# Minibinder mutations against a Streptomyces DNA-binding protein

The target is a sigma factor-like helix-turn-helix DNA-binding protein from Streptomyces, possibly just one domain of it.

Target sequence: MTAPETDPIAELSGHIEATLAALAAMPDAIARERAARRLVDEVIPNATRRLAAVRREVVVGLRDERYKLREIGEMLGLSVSRVNQIARGNK

Starting binder: MSEEERRRLERAYLRALFEIALDFIDFYEDLIDALEEAAGGSPSEPERRNIEALAASLREFIRLADRLERRIERLA

The predicted pose of the binder on its target:
């Protein structure tokens, strides 16, 4: 039974908070700026793209199983307009 | 929603979280390597504490990646 396992989203969020704290504590300001820029320009946008791709895959798969956009919105907690944007690949 | 659809969705989200954890691991490894190189093997006390904190965070992301991988395998 895996139901009592730690919520991976909450765990990831806590680790990101720890990352921000560790960067803020860096004594070398240039190194801190370089690390922050890599987070902003590479790591965070990559994470955003990975989650957006999964969200589109989910919406497309539900449409393939003949769920209506309204039903998909109810399942995912999203508006019909937002479900349509996701299905079309818009961010 | 059917049980098969629920598992497919869960697997897809876990896979994305796993890849995100790997991206953070790469970030931490590169950062720690750069800090150790800059210190030339003689870090100051604040530098050492910072490197240790980053290494602890790296270990947490490795544990997260391992757990996510095992969960994905159980859903396969």
């Amino acid at each position: 039974m895996t139901a009592p396992e730690t919520d991976p989203i909450a765990e990831l969020s806590g680790h990101i908070e720890a990352t921000l704290a560790a960067l803020a504590a860096m004594p070398d300001a240039i190194a801190r700026e370089r690390a922050a820029r890599r987070l902003v320009d590479e790591v965070i946008p990559n994470a955003t793209r990975r989650l957006a791709a999964v969200r589109r895959e989910v919406v497309v798969g539900l449409r393939d199983e003949r769920y209506k956009l309204r039903e998909i919105g109810e399942m995912l907690g999203l508006s019909v307009s937002r479900v349509n944007q996701i299905a079309r690949g818009n961010k | 929603m059917s049980e098969e659809e629920r598992r497919r969705l869960e697997r897809a989200y876990l896979r994305a979280l796993f890849e995100i954890a790997l991206d953070f691991i790469d970030f931490y490894e590169d950062l720690i390597d750069a800090l150790e190189e800059a210190a030339g093997g003689s870090p100051s006390e604040p530098e050492r504490r910072n490197i240790e904190a980053l290494a602890a965070s790296l270990r947490e992301f490795i544990r997260l990646a391992d757990r996510l991988e095992r969960r994905i395998e159980r859903l396969a």

All structures and binding changes described here are computational predictions, not experimental observations.

## The first helix of the binder

The first mutant puts arginine in place of binder Leu17, which rests against target Pro8 and Ile9. The mutation is predicted to be severely damaging, and the starting design remains the current lead. The mutant cannot be placed reliably on the target, probably because a charged group is poorly accommodated on this nonpolar patch.

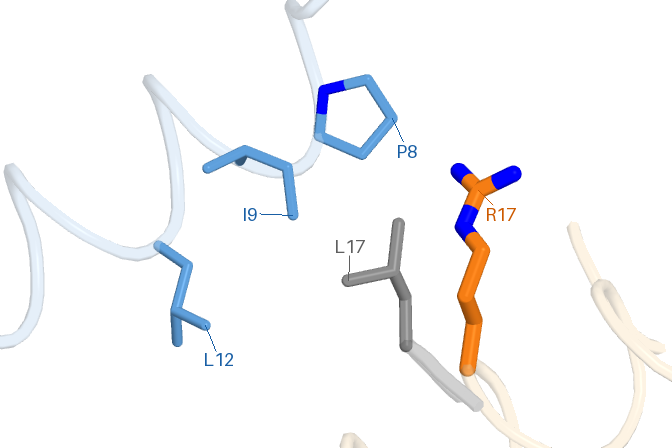
Arginine in place of binder Leu17 near target Pro8, Ile9 and Leu12, with the old side chain gray, the new one orange and the target's residues blue. Here and below, any dashes link polar atoms that lie close in one sampled model; the text follows the consensus of the predictions, so the two can differ.

Next, phenylalanine replaces binder Tyr13, which touches target Val54, and glutamate replaces binder Phe27, which lies among target Leu23, Ala35, Arg38, Leu39 and Val43. This mutant is expected to be a far weaker binder. No dependable complex emerges. Putting an acid in a largely hydrophobic site seems more disruptive than removing a hydroxyl, but the mutations are not tested separately.

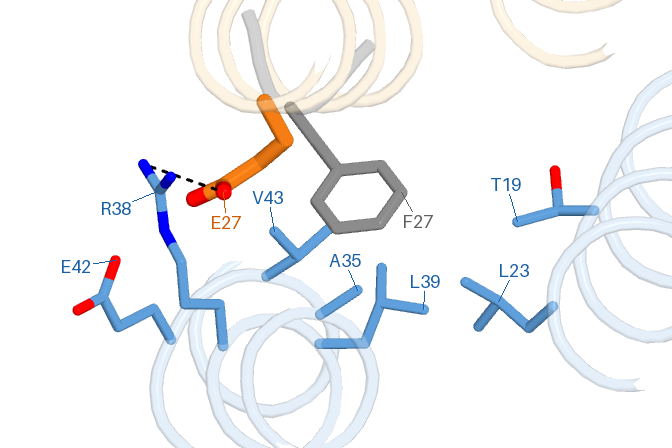
Glutamate in place of binder Phe27, with target Leu23, Ala35, Arg38, Leu39 and Val43.

Aspartate takes the place of binder Glu5, which leans on target Glu65 despite their shared negative charge. The prediction is a weaker binder. Asp5 stays near that charge but loses the packing, and binder Phe27 loses touch with target Leu23. The shorter acid seems to keep the repulsion without the compensating contact.

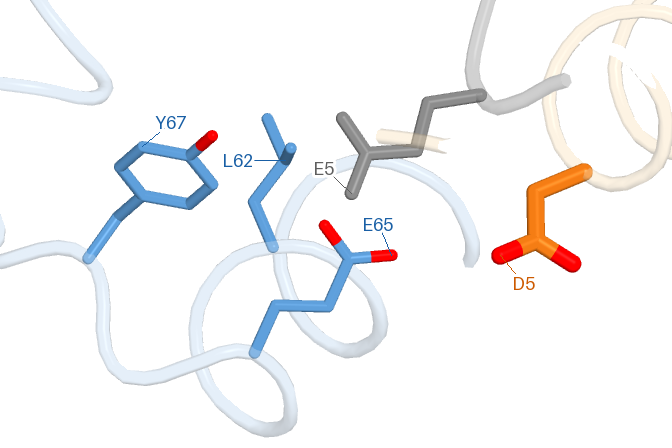
Aspartate in place of binder Glu5, with target Leu62, Glu65 and Tyr67.

## Around target Ala18 and Arg50

On the binder's second helix, valine goes in place of Ser57, which only grazes target Ala18. This is predicted to be highly advantageous, and the mutant becomes the current lead. Val57 sits firmly against Ala18, suggesting that its branched, nonpolar side chain fills space that the small, polar serine leaves open.

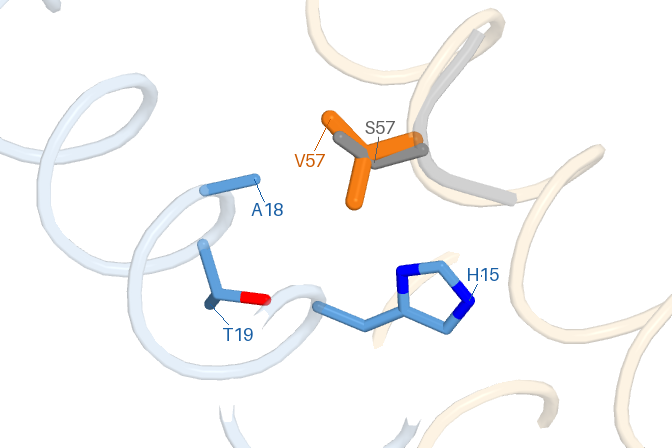
Valine in place of binder Ser57, with target His15, Ala18 and Thr19.

Lysines replace binder Glu19, which lies along target Arg50, and binder Arg74, which forms a salt bridge with target Glu5. The pair is predicted to be tolerated, with no clear gain, so neither is kept. Lys19 still touches Arg50 despite the like charge, while Lys74 makes no lasting contact. The salt bridge at the binder's tail appears dispensable.

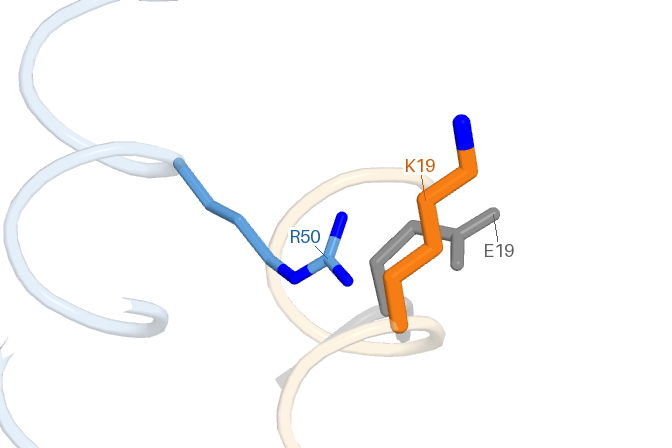
Lysine in place of binder Glu19, with target Arg50.

Another mutant has tryptophan in place of binder Ile20, which nestles among target Leu12, Ala47, Arg50 and Leu51, and glycine in place of binder Asp23, a salt-bridge partner of Arg50. A much weaker binder is expected. Its position on the target becomes uncertain. Tryptophan may overfill the pocket, while glycine removes a charge pair and can destabilize a helix, so either could be responsible.

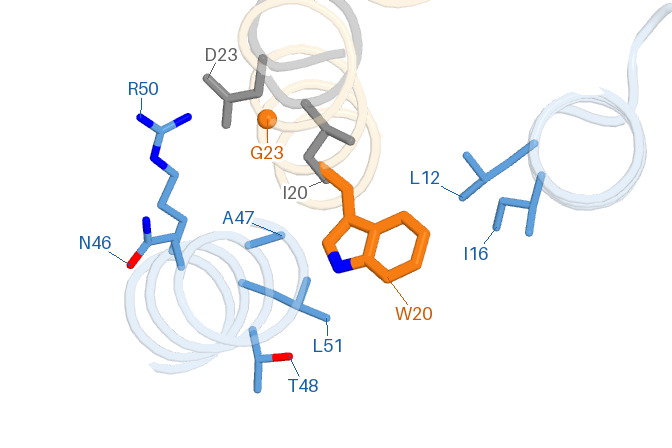
Tryptophan and glycine in place of binder Ile20 and Asp23, with target Leu12, Ala47, Arg50 and Leu51.

Lysine in place of binder Glu19, the neighbor of target Arg50, now appears alone. Predicted binding is essentially unchanged, and the current lead stands. Lys19 again lies against Arg50, perhaps because its flexible chain can maintain contact while the charged tip stays solvated.

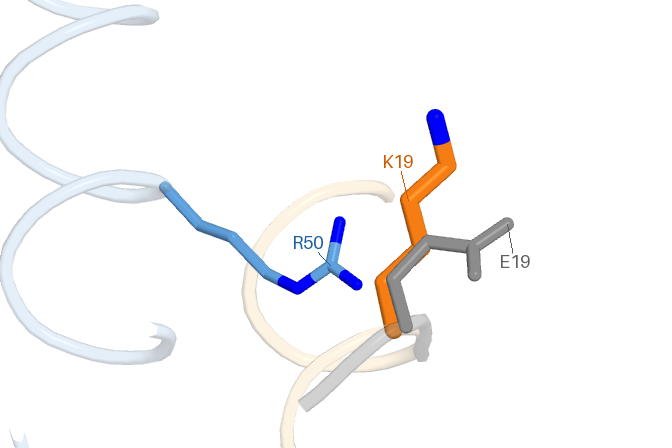
Lysine in place of binder Glu19, beside target Arg50.

## Along the binder's first helix

Tyrosine replaces binder Asp30, which both touches target Arg38 and forms a salt bridge with it. The mutation is predicted to be strongly damaging. The ring contacts target Ala35 and Arg38, but the salt bridge is gone. Elsewhere, binder Phe27 trades target Leu23 for Thr19, binder Asn50 leaves target Met26 and Pro27, and binder Tyr28 and Leu54 gain contacts. The added packing apparently cannot offset the lost charge pair and the shifted fit.

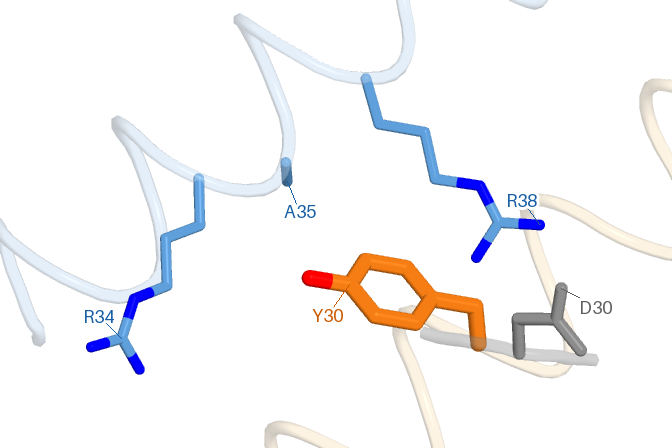
Tyrosine in place of binder Asp30, with target Arg34, Ala35 and Arg38.

Tyrosine goes in place of binder Leu17, next to target Pro8 and Ile9, together with phenylalanine in place of binder Asp30, the partner of target Arg38. This mutant is expected to bind far more weakly. No trustworthy arrangement is found. Tyrosine may crowd the leucine's site and phenylalanine cannot form the salt bridge, but their shares of the loss are unknown.

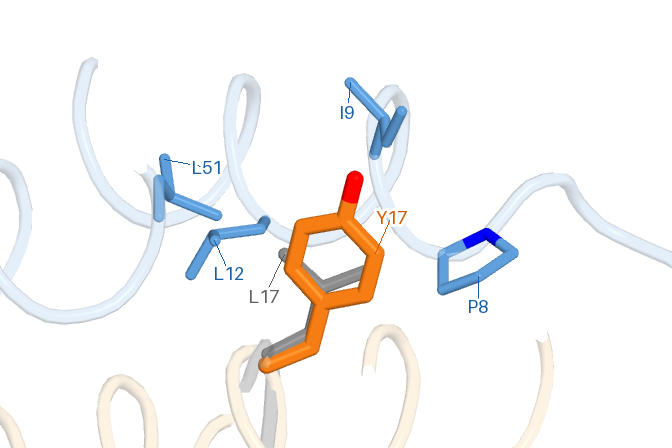
Tyrosine in place of binder Leu17, with target Pro8, Ile9, Leu12 and Leu51.

Aspartate replaces binder Glu19, which rests on target Arg50. The change is predicted to be tolerated without improving on the current lead. Asp19 keeps the contact and adds a salt bridge to Arg50. Since glutamate, lysine and aspartate fare alike, charge seems to matter little here, possibly because binder Asp23 already pairs with that arginine.

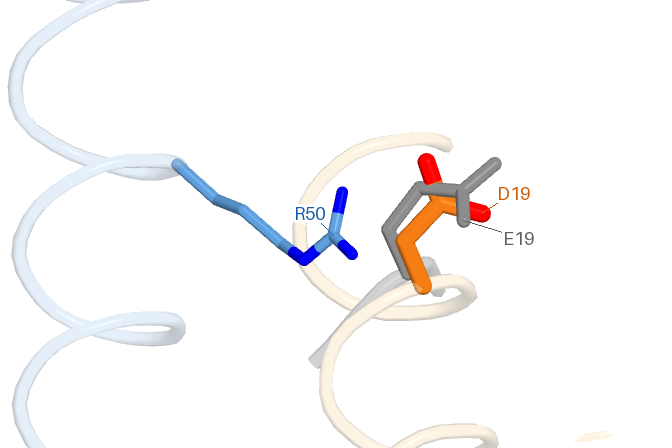
Aspartate in place of binder Glu19, with target Arg50.

## The ends and flanks of the interface

Phenylalanine takes the place of binder Met1, which just brushes target Leu62 and Tyr67. Binding is expected to stay about the same, and methionine is retained. The ring does settle on Leu62, but a contact from a presumably mobile chain end may be worth little.

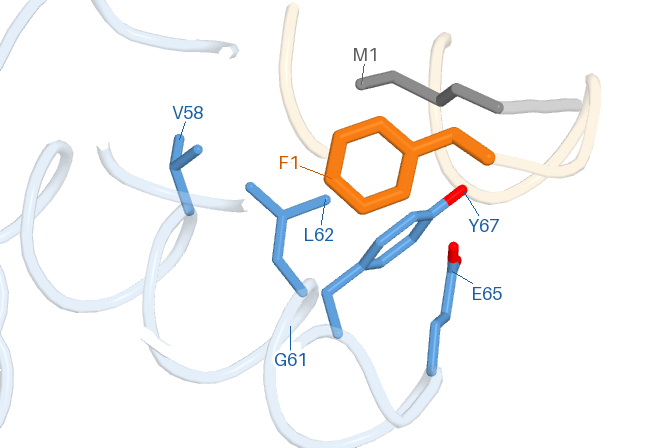
Phenylalanine in place of binder Met1, with target Leu62, Glu65 and Tyr67.

Histidine replaces binder Arg71, which touches target Pro8 and Glu5 and makes a salt bridge to the latter. The mutation is predicted to be neutral and is not carried forward. His71 has no persistent target contact, and binder Leu68 parts from Pro8. These peripheral contacts appear to contribute little.

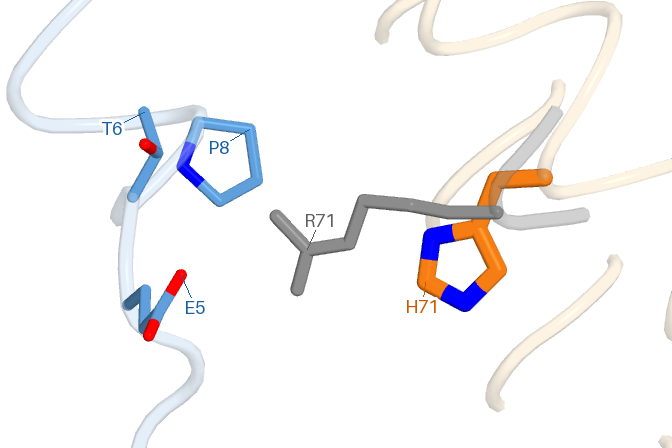
Histidine in place of binder Arg71, with target Glu5, Thr6 and Pro8.

Glutamine goes in place of binder Glu60, which lies against target His15. This too is predicted to be tolerated, leaving the current lead unchanged. Gln60 keeps the contact, suggesting that shape matters more than negative charge here.

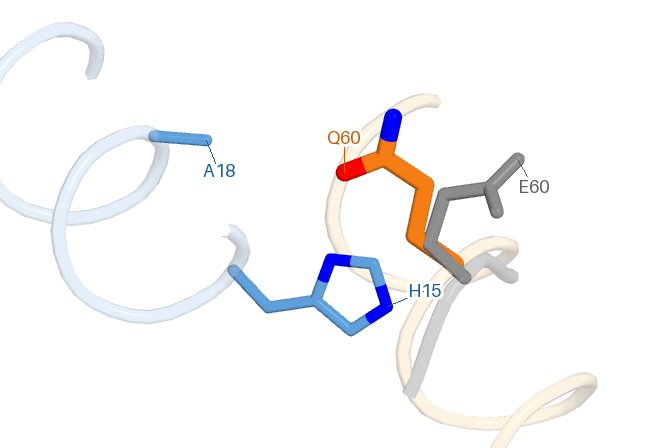
Glutamine in place of binder Glu60, with target His15 and Ala18.

Methionine replaces binder Ala12, which scarcely reaches target Val54 and Glu57. The mutant is expected to be neither a stronger nor a weaker binder and is set aside. Met12 meets Glu57 without making firm contact with Val54, so its extra length may bury little nonpolar surface.

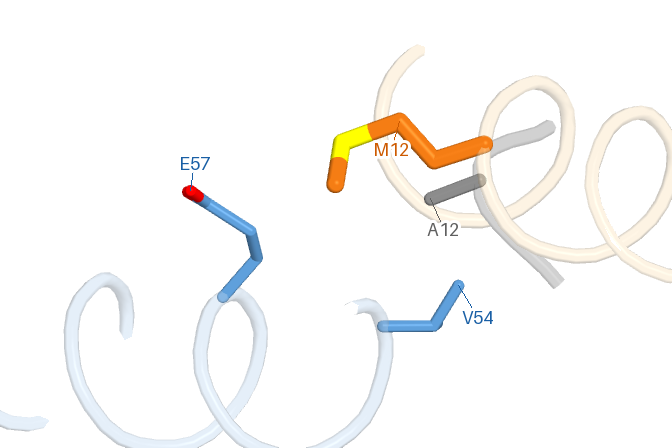
Methionine in place of binder Ala12, with target Val54 and Glu57.

Valine now takes the place of binder Ala12, at the fringe of target Val54 and Glu57, while aspartate replaces binder Asn50, which touches target Met26 and Pro27. A stronger binder is predicted, and both mutations enter the current lead. Val12 engages Val54 as well as Glu57, Asp50 keeps the asparagine's contacts, and binder Met1 gains contact with target Glu65. Valine's closer fit to Val54 is a plausible explanation, but neither mutation is tested alone.

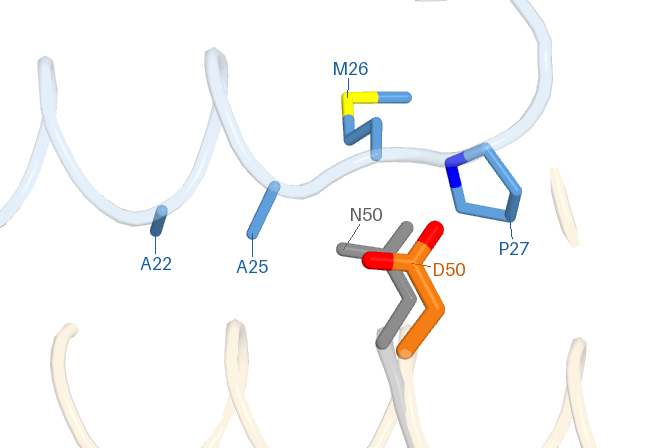
Aspartate in place of binder Asn50, with target Ala22, Met26 and Pro27.

## Around target Leu12, His15 and Glu65

Glutamine replaces binder Met1, which now touches target Leu62 and Glu65 and hydrogen-bonds to Glu65 through its backbone. Alongside it, methionine replaces binder Ile20 in the pocket of target Leu12, Ala47, Arg50 and Leu51. Together they are predicted to be very damaging. The binding geometry is left unresolved. Flexible methionine may fill the pocket less well than branched isoleucine, though a cost from Gln1 cannot be excluded.

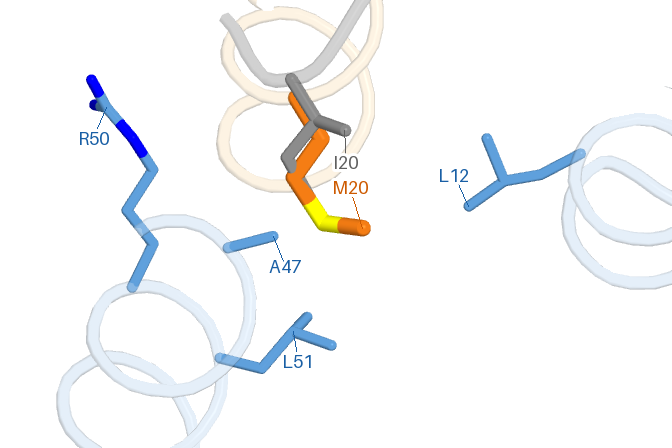
Methionine in place of binder Ile20, with target Leu12, Ala47, Arg50 and Leu51.

Tryptophan goes in place of binder Glu60, beside target His15. The expected result is a far weaker binder, with no reliable placement on the target. Because uncharged glutamine is tolerated here, the bulk of the ring is a likelier cause than the loss of charge.

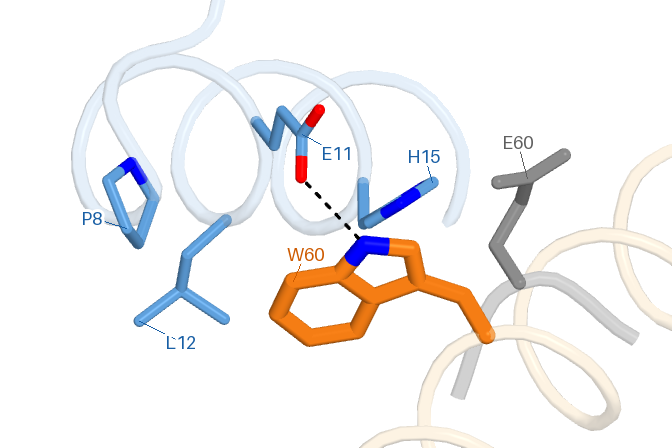
Tryptophan in place of binder Glu60, with target Pro8, Glu11, Leu12 and His15.

Serine replaces binder Glu60, again at target His15, and glutamate replaces binder Arg71, which in the current lead touches target Pro8. This combination is predicted to be heavily damaging. Ser60 still contacts His15 and adds a backbone hydrogen bond to it, Glu71 holds no stable contact, and binder Phe27 loses target Leu23. These changes do not readily explain so large a loss. Glu71 might be repelled by the acidic target Glu5, but its effect is not isolated.

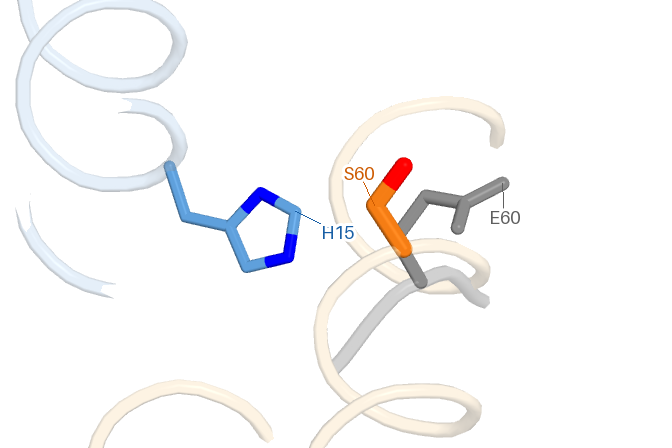
Serine in place of binder Glu60, with target His15.

Leucine takes the place of binder Glu5, which in the current lead sits near the like-charged target Asp64. The mutation is predicted to be advantageous and is kept. Leu5 lies against target Gly61, Leu62 and Glu65, although binder Met1 loses its packing against Glu65 and binder Arg8 its salt bridge to target Glu57. Leucine probably both relieves repulsion and covers nonpolar surface, neither of which the earlier aspartate achieves.

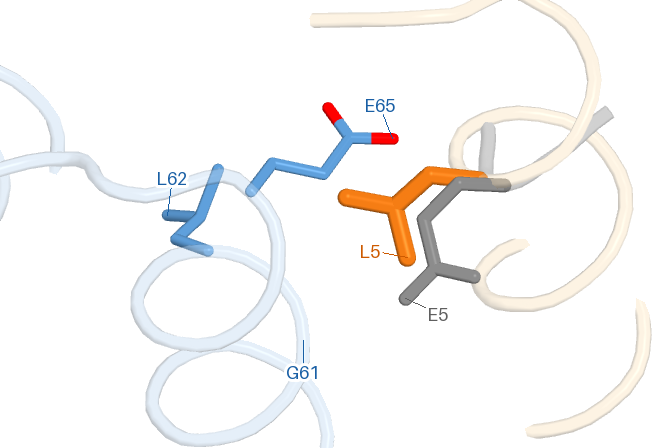
Leucine in place of binder Glu5, with target Gly61, Leu62 and Glu65.

## What the target wants from a binder

The best design carries leucine in place of Glu5, valine in place of Ala12, aspartate in place of Asn50 and valine in place of Ser57. It is expected to be a much stronger binder than the starting design, and its interface is predicted with confidence.

Final binder: MSEELRRRLERVYLRALFEIALDFIDFYEDLIDALEEAAGGSPSEPERRDIEALAAVLREFIRLADRLERRIERLA

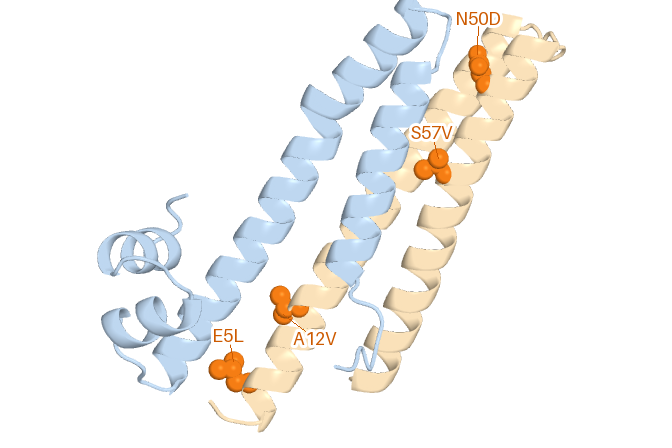
The whole final complex, with the target pale blue, the binder pale orange and the side chains that differ from the start as orange spheres.

The predictions favor a closely fitted hydrophobic core: binder Leu17 against target Pro8 and Ile9, Ile20 among target Leu12, Ala47 and Leu51, and Phe27 against target Leu23, Ala35, Leu39 and Val43. Every mutant altering these is predicted to bind far more weakly, although only Leu17 is changed alone. Binder Phe24 and Phe61 extend this core around target Ile16 but are untested.

Around the core, the predictions favor modest aliphatic side chains, most clearly valine at binder position 57 against target Ala18, then leucine at position 5 against target Leu62. Valine at position 12 may help too, though it is only seen together with Asp50. They also favor an acid at binder position 30 facing target Arg38, probably another at 23 facing target Arg50, and glutamate or glutamine at 60 beside target His15. Binder positions 1, 19, 71 and 74 accept some substitutions without predicted benefit.

The features to avoid, by these predictions, are charges in the hydrophobic core, bulky rings at binder positions 30 and 60 and possibly 17 and 20, and an acid at position 5 facing target Asp64 and Glu65. An added contact or salt bridge does not by itself mean stronger predicted binding.